# Reviewing a minibinder against a SprT-like domain-containing protein

This site on a SprT-like domain-containing protein asks a binder to cover a chemically mixed surface. Loops, strands and helices present proline, isoleucine and tyrosine side chains alongside histidines, charged residues and exposed backbone. The problem is to bury the nonpolar parts without leaving polar groups cut off from both water and a partner.

Target sequence: MKIEKIKLPIYHGTLIVIKTKKMSKVAAKYDLKNCDDCDAITFVRSNKKGIKKYFVAFENAKPSIIAHETVHVVNYIYQHHCIELDRFNDEPQAYLTGFIFDEIYKSLNKKNGNKQQ

Starting minibinder, 93 residues: GREERIRRALLRFLREKGMPYSDEAVDVFVRFAAAEDDPELRERLLDELAEAVRADIRARGVNLSSKGSRAYAMIKAALQAIEEAFLRWVRQQ

Predicted starting complex, target first:
């Protein structure tokens, strides 16, 4: 299980990216239910000061799965900050989505150059 | 005055949402929010606010995109969304 913590630049809080071979280990560590056969899961924790930690855990890191979890993270950030989704003024959402996707992707692919098919 | 009332509300909002901006960023945010009837002033203040927030990000040791104009666009878009959320939150208090 590999865990990386990424501080969020504008909205604050921390994005925590977990790479695992077995999601059951993540479920046990964080006391999660209903994730028996998940390729990925997103969940949120707060500390006593209200600072959010946004967790995303992956057994499978293909881009479509990353995109799916990215939507969940963006929605949690928006919900926490009382920002409403606005399909007619979506630049804030678009930029945040790109940032979260890129940070997850980079974290899951950090061992450059050695990956075999 | 009005700016003082905005500042008190903004500090409550930022604390509740876990966004500890520097005093400089808060000062500029207050003036930005108070300038509702002056679009040219709002644009200059938004640029100034984005610079203050970028400075806060750097002081925290948090990386953002190294391309200056894209980093600014991302920060400005987020700040406009945050101000809209703040003003909506104020009306509900």
């Amino acid at each position: 299980m590999k865990i990386e913590k990424i501080k969020l630049p504008i909205y604050h809080g921390t994005l925590i990216v977990i790479k695992t071979k077995k999601m059951s280990k993540v479920a046990a560590k964080y006391d999660l239910k209903n994730c028996d056969d998940c390729d990925a899961i997103t969940f949120v924790r707060s500390n006593k000061k209200g600072i959010k930690k946004y967790f995303v855990a992956f057994e499978n890191a293909k881009p479509s799965i990353i995109a799916h979890e990215t939507v969940h993270v963006v929605n949690y950030i928006y919900q926490h900050h009382c920002i409403e989704l606005d399909r007619f003024n979506d630049e804030p959402q678009a930029y945040l989505t790109g940032f979260i996707f890129d940070e997850i992707y980079k974290s899951l692919n950090k061992k450059n150059g050695n990956k075999q098919q | 005055g009005r700016e003082e009332r905005i500042r008190r509300a903004l500090l409550r909002f930022l604390r509740e949402k876990g966004m500890p901006y520097s005093d400089e960023a808060v000062d500029v945010f207050v003036r930005f929010a108070a300038a509702e009837d002056d679009p040219e002033l709002r644009e200059r203040l938004l640029d100034e606010l984005a610079e203050a927030v970028r400075a806060d990000i750097r002081a925290r040791g948090v990386n953002l995109s190294s391309k200056g104009s894209r980093a600014y666009a991302m920060i400005k878009a987020a700040l406009q969304a945050i101000e809209e959320a703040f003003l909506r939150w104020v009306r509900q208090q």

All structures and changes in binding here come from computation, not experiment. Each design is made from, and compared with, the best design so far, called the parent.

## Design 1: M74I+A81M

On binder helix 4, M74 lies against target I10 and Y95, and A81 against target I83 and P92. With both replaced, predicted binding is essentially unchanged, and the starting design remains the parent. I74 keeps only target Y95, while M81 has the same partners as the alanine. The replacements may be neutral or may offset each other.

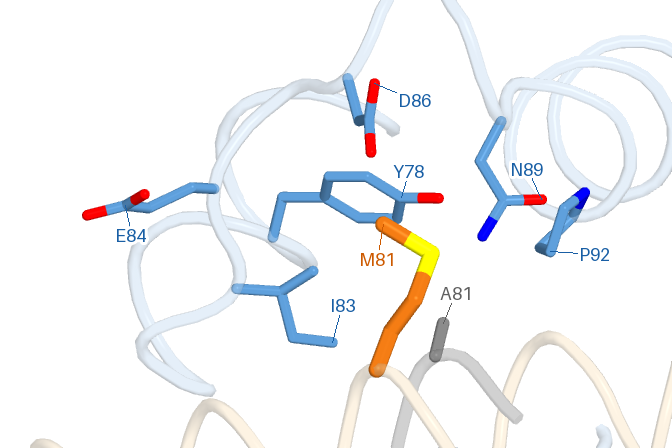
A81M is shown with the old side chain in gray, the new one in orange, and target residues including Y78, I83 and P92 in blue. In every panel, a dashed line is a polar contact in that particular model; only those that persist from model to model count as bonds in the text.

## Design 2: F13M

F13, on binder helix 1, only grazes target H81. Methionine here ranks worse. It makes no lasting target contact, and binder K17 and M19 lose their packing against target H81 and Y11, respectively. The ring probably helps hold these neighbors in place.

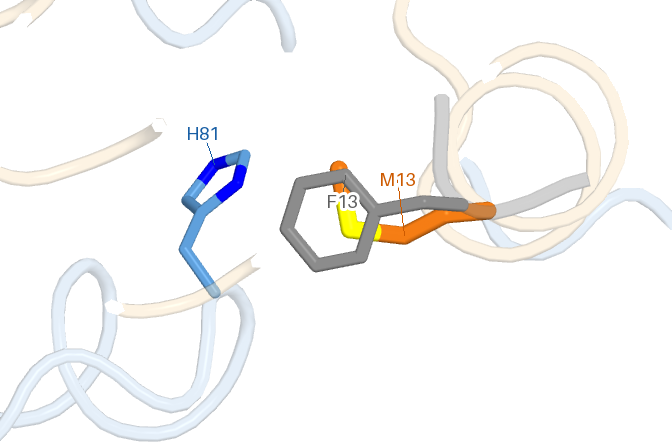
F13M is shown with target H81.

## Design 3: R60E+A77F

R60, on binder helix 3, hydrogen-bonds to the backbone of target L8 and P9 and rests on target H12. A77, on helix 4, faces target E91, P92 and Y95. The pair of replacements is predicted to boost binding, and this design becomes the parent.

E60 gives up the hydrogen bonds, while binder Y21 gains one to the backbone of target I10 and meets target H12. F77 keeps the alanine's partners and probably covers them more fully. This design alone cannot divide the credit.

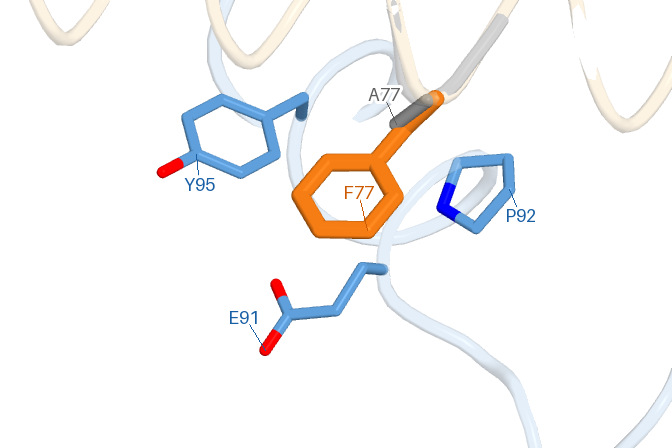
A77F is shown with target E91, P92 and Y95.

## Design 4: I82L

I82, on binder helix 4, contacts target Y11. The leucine design ranks better and is carried forward. L82 retains target Y11 and also reaches target H81 and I83. Moving the branch farther from the backbone apparently improves the fit without adding volume, and leucine also tends to suit helices.

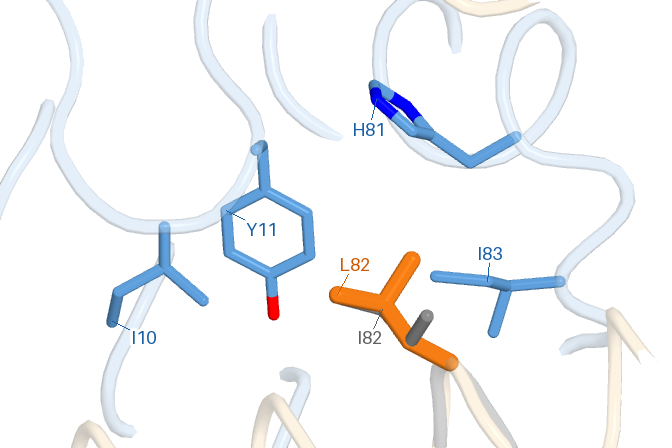
I82L is shown with target I10, Y11, H81 and I83.

## Design 5: R15N

R15, on binder helix 1, has only marginal contact with target K49. Asparagine leaves predicted binding about the same and is not kept. Its contact is just as marginal, suggesting that repulsion between the original positive charges matters little.

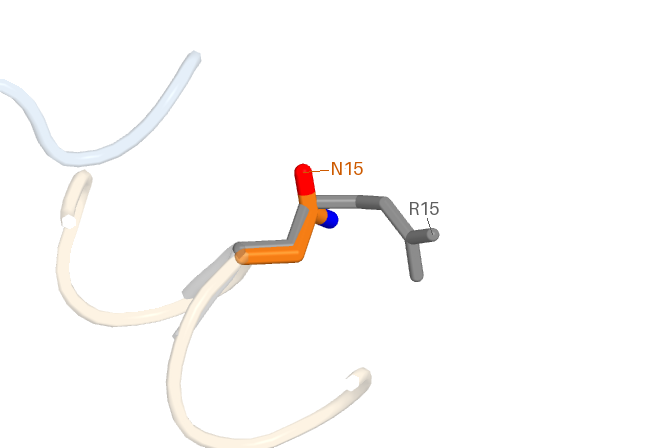
R15N is shown, with no target residue near enough to draw.

## Design 6: F77A

Binder F77, which covers target E91, P92 and Y95, returns to alanine while E60 stays. Predicted binding is reduced. A77 touches the same residues, but binder M74 loses target I10. This reversal isolates a contribution from the phenylalanine, probably through greater burial of the target's proline and tyrosine rings.

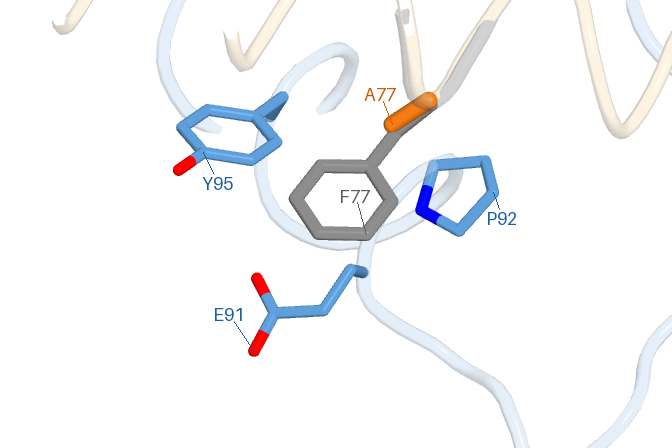
F77A is shown with target E91, P92 and Y95.

## Design 7: A78V

A78, on binder helix 4, sits against target I10 and Y11. Valine is predicted to diminish binding sharply. It adds contact with target P92, but binder A73 loses target Y95, and binder M74 loses target I10 and F99. The branched side chain probably wedges the helix away from a closely fitted surface.

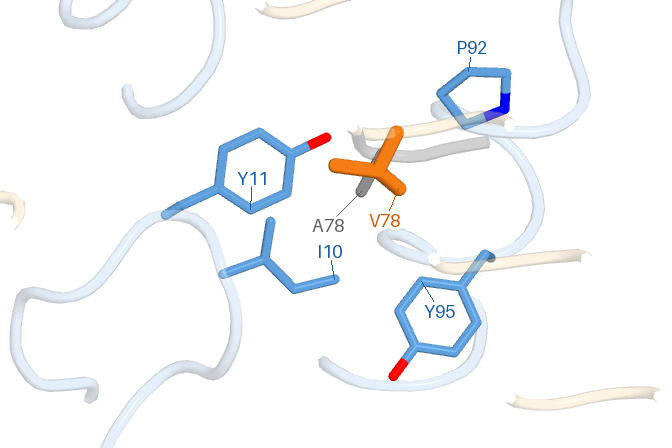
A78V is shown with target I10, Y11, P92 and Y95.

## Design 8: E60K

Binder E60 only brushes target H12. Reversing its charge gives a design that ranks worse. K60 also brushes that histidine, while binder N63 gains a hydrogen bond to target E103 and binder R70 meets target Y95. These contacts do not explain the decline. Longer-range electrostatics might, since the nearby target strand carries K7.

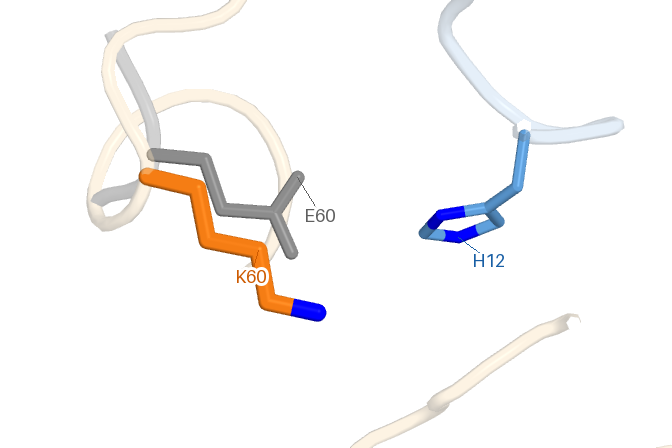
E60K is shown with target H12.

## Design 9: A85G

A85, on binder helix 4, rests on target C82 and I83. With glycine, predicted binding is improved, making this the new parent. G85 itself only skims target H81, C82 and I83, but binder L82 now reaches target I10, and binder W89 reaches target C82. Removing the methyl group may let the helix settle closer, outweighing glycine's usual cost to helix stability.

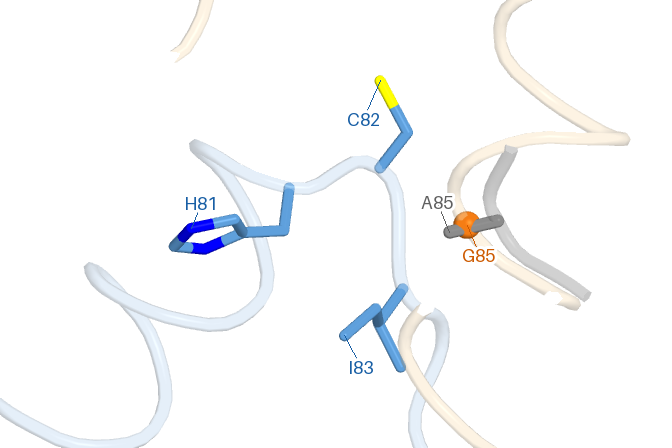
A85G is shown with target H81, C82 and I83.

## Design 10: N63D

N63, in a binder loop, lies at the edge of contact with target F99 and K106. Aspartate ranks about level, so the parent stands. D63 has no stable target partner. Binder K67 gains a salt bridge to target D102, perhaps offset by binder L64 and M74 losing target P9 and I10, respectively.

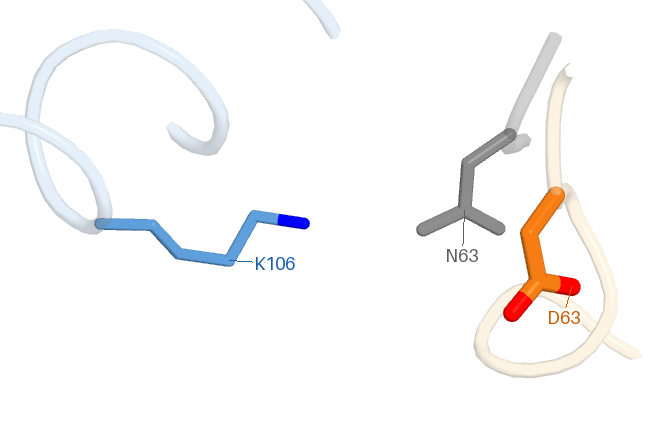
N63D is shown with target K106.

## Design 11: L79M

L79, on binder helix 4, makes glancing contact with target I10. Predicted binding is effectively unchanged with methionine, and leucine stays. M79 engages that isoleucine no better, and binder L82 loses contact with it. Position 79 seems peripheral enough to accept either nonpolar side chain.

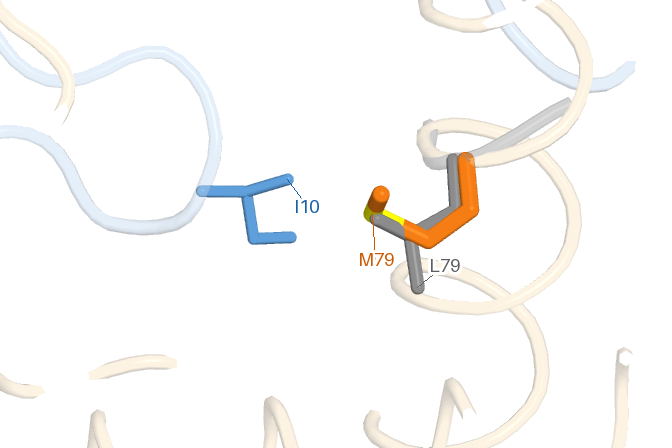
L79M is shown with target I10.

## Design 12: N63K

Binder N63, lightly touching target F99 and K106, now becomes lysine. The ranking hardly moves, and the replacement is not kept. K63 merely grazes target F99. Tolerance of either charge suggests that this position is largely exposed to water.

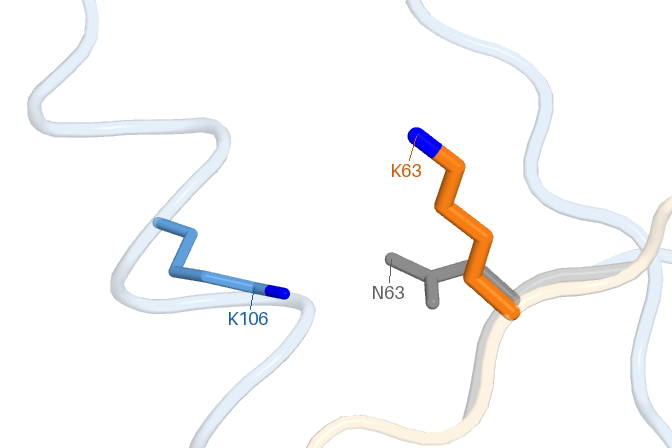
N63K is shown with target K106.

## Design 13: M19Y

M19, in the loop after binder helix 1, nestles among target Y11, H12 and H81. Tyrosine ranks far worse. It keeps the two histidines but loses target Y11, and binder L82 loses target I83. A rigid ring probably cannot follow the space that flexible methionine fills.

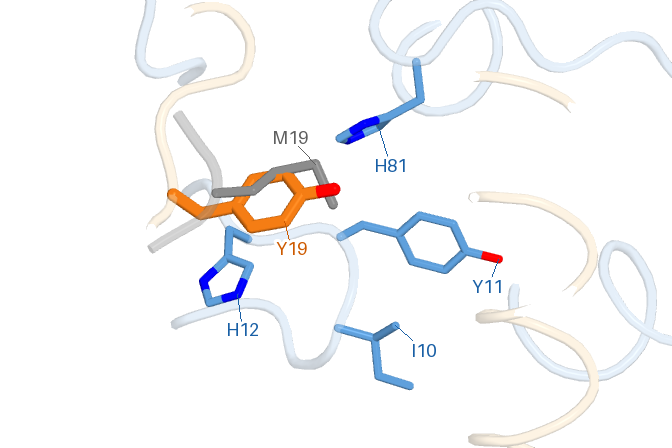
M19Y is shown with target I10, Y11, H12 and H81.

## Design 14: K17R

K17, on binder helix 1, lies against target H80 and hydrogen-bonds with it, both through its own backbone and to the histidine's backbone. Arginine makes little difference to predicted binding, so lysine stays. R17 preserves the packing and the bond to the target backbone, which may be enough despite some packing lost along binder helix 4.

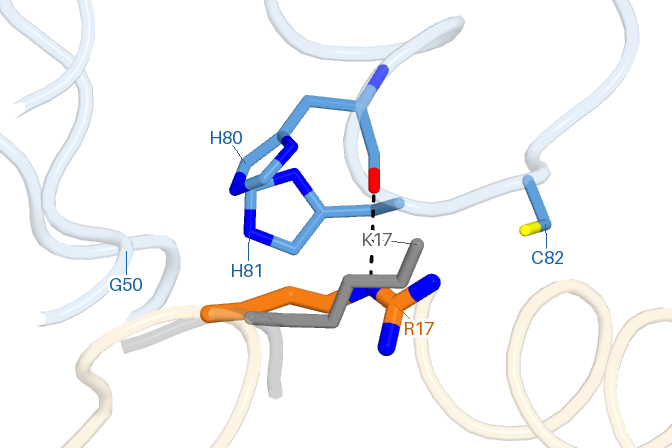
K17R is shown with target G50, H80, H81 and C82.

## Design 15: K17H

The same binder lysine, hydrogen-bonded to target H80, becomes histidine. This replacement is predicted to diminish binding. H17 still touches target H80 but forms no hydrogen bond with it, and binder L82 loses target I83, as it does with arginine. The comparison suggests that a long, positive side chain able to reach the target backbone matters here.

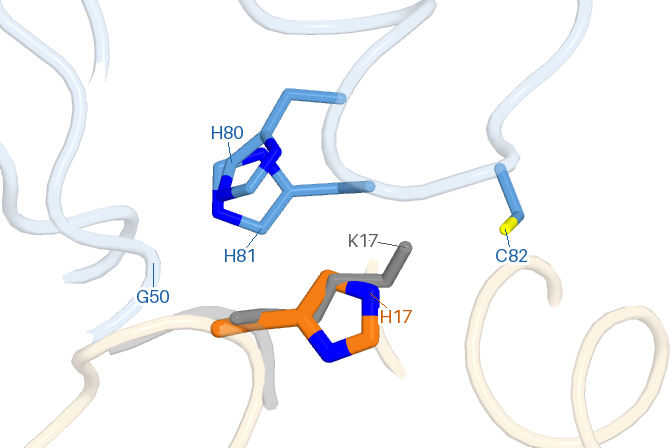
K17H is shown with target G50, H80, H81 and C82.

## Design 16: G85D+W89R

Near the end of binder helix 4, G85 skims target H81, C82 and I83, and W89 leans on target C82. The double replacement ranks far worse. The complex cannot be modelled reliably, so no new contacts can be described. Aspartate may force a charge into a tight space, or the tryptophan's packing may be missed, but the two effects are not separated.

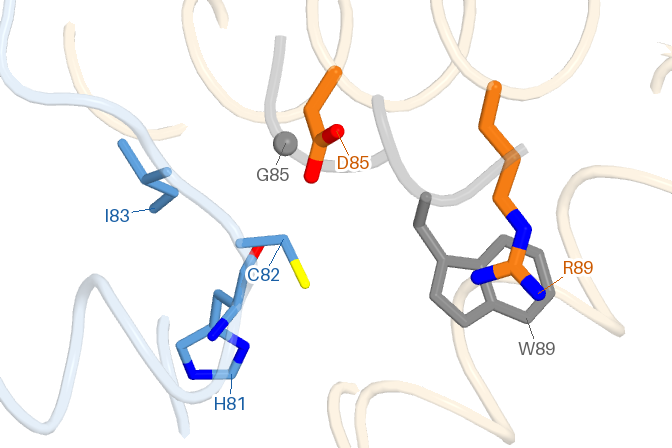
G85D+W89R is shown with target H81, C82 and I83.

## Design 17: F13Y

Binder F13, in faint contact with target H81, gains a hydroxyl group. Predicted binding is about unchanged, and the parent is retained. Y13 hydrogen-bonds to the backbone of target H81, perhaps only replacing a bond to water. Together with F13M, this suggests that the aromatic ring is the useful feature.

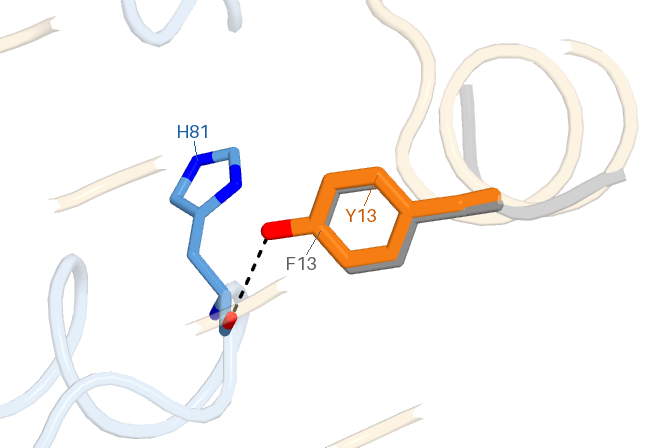
F13Y is shown with target H81.

## Design 18: I57F+I75R

I57, on binder helix 3, touches target P9, and I75, on helix 4, touches target I10. Replacing both reduces predicted binding. F57 reaches both target residues, and R75 and binder L79 contact target I10, but binder M74 loses that residue and binder L82 loses target I83. A charge beside a nonpolar patch or crowding by the ring could be responsible.

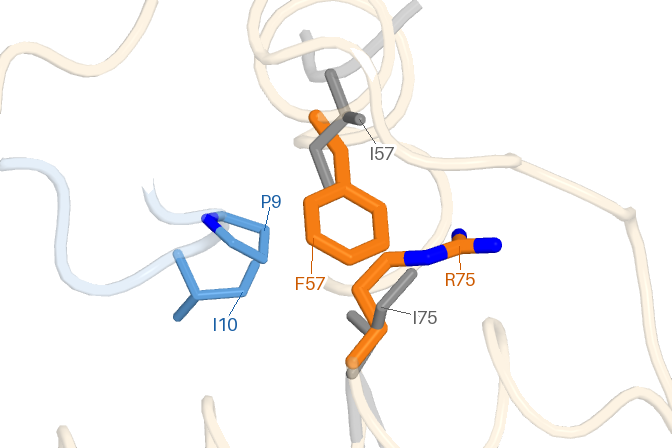
I57F+I75R is shown with target P9 and I10.

## Design 19: V62F+G85S

Binder loop residue V62 contacts target K7 and P9, while binder G85 passes lightly over target H81, C82 and I83. Predicted binding is greatly reduced. F62 adds target L8 and S85 hydrogen-bonds to the backbone of target H81, yet the binder L82 and W89 contacts gained with A85G disappear. Serine may undo the close approach that glycine allows, although an effect of F62 cannot be excluded.

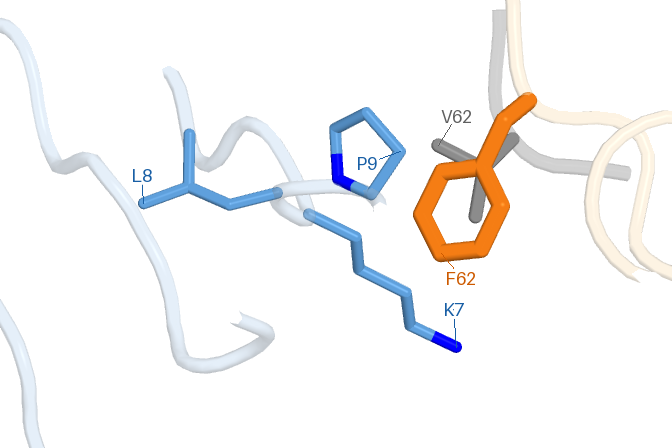
V62F is shown with target K7, L8 and P9.

## The final design

The best design overall is design 9, which carries R60E+A77F+I82L+A85G. It ranks far better than the start, and its interface is predicted with confidence.

Final sequence: GREERIRRALLRFLREKGMPYSDEAVDVFVRFAAAEDDPELRERLLDELAEAVRADIRAEGVNLSSKGSRAYAMIKFALQALEEGFLRWVRQQ

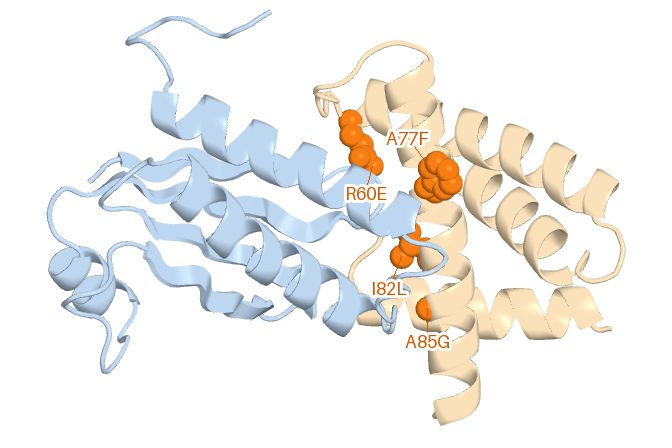
The whole final complex is shown with the target in pale blue, the binder in pale orange, and side chains that differ from the start as orange spheres.

## What the target wants from a binder

The predictions favor a closely seated helix 4 that mixes large nonpolar side chains with very small ones. Binder F77 covers target E91, P92 and Y95, while binder L82 spans target I10, Y11, H81 and I83. Beside them, alanine is favored over valine at binder position 78, and glycine over alanine at 85. Binder I57, V62, L64, M74 and I75 form a nonpolar cover over target P9 and I10, and binder R88 and W89 meet target C82, though none of these is tested alone.

Elsewhere on the binder, the predictions favor an aromatic ring at 13, a long hydrogen-bond donor such as lysine or arginine at 17, flexible methionine at 19, and glutamate over lysine at 60. Positions 15, 63 and 79 tolerate the replacements tried.

They argue most clearly against added bulk at binder positions 19 and 78. Charges at 75, 85 and 89, serine at 85, and rings at 57 and 62 also call for caution, though that evidence comes only from paired replacements. An extra contact or hydrogen bond appears to offer little when it disturbs the packing around it.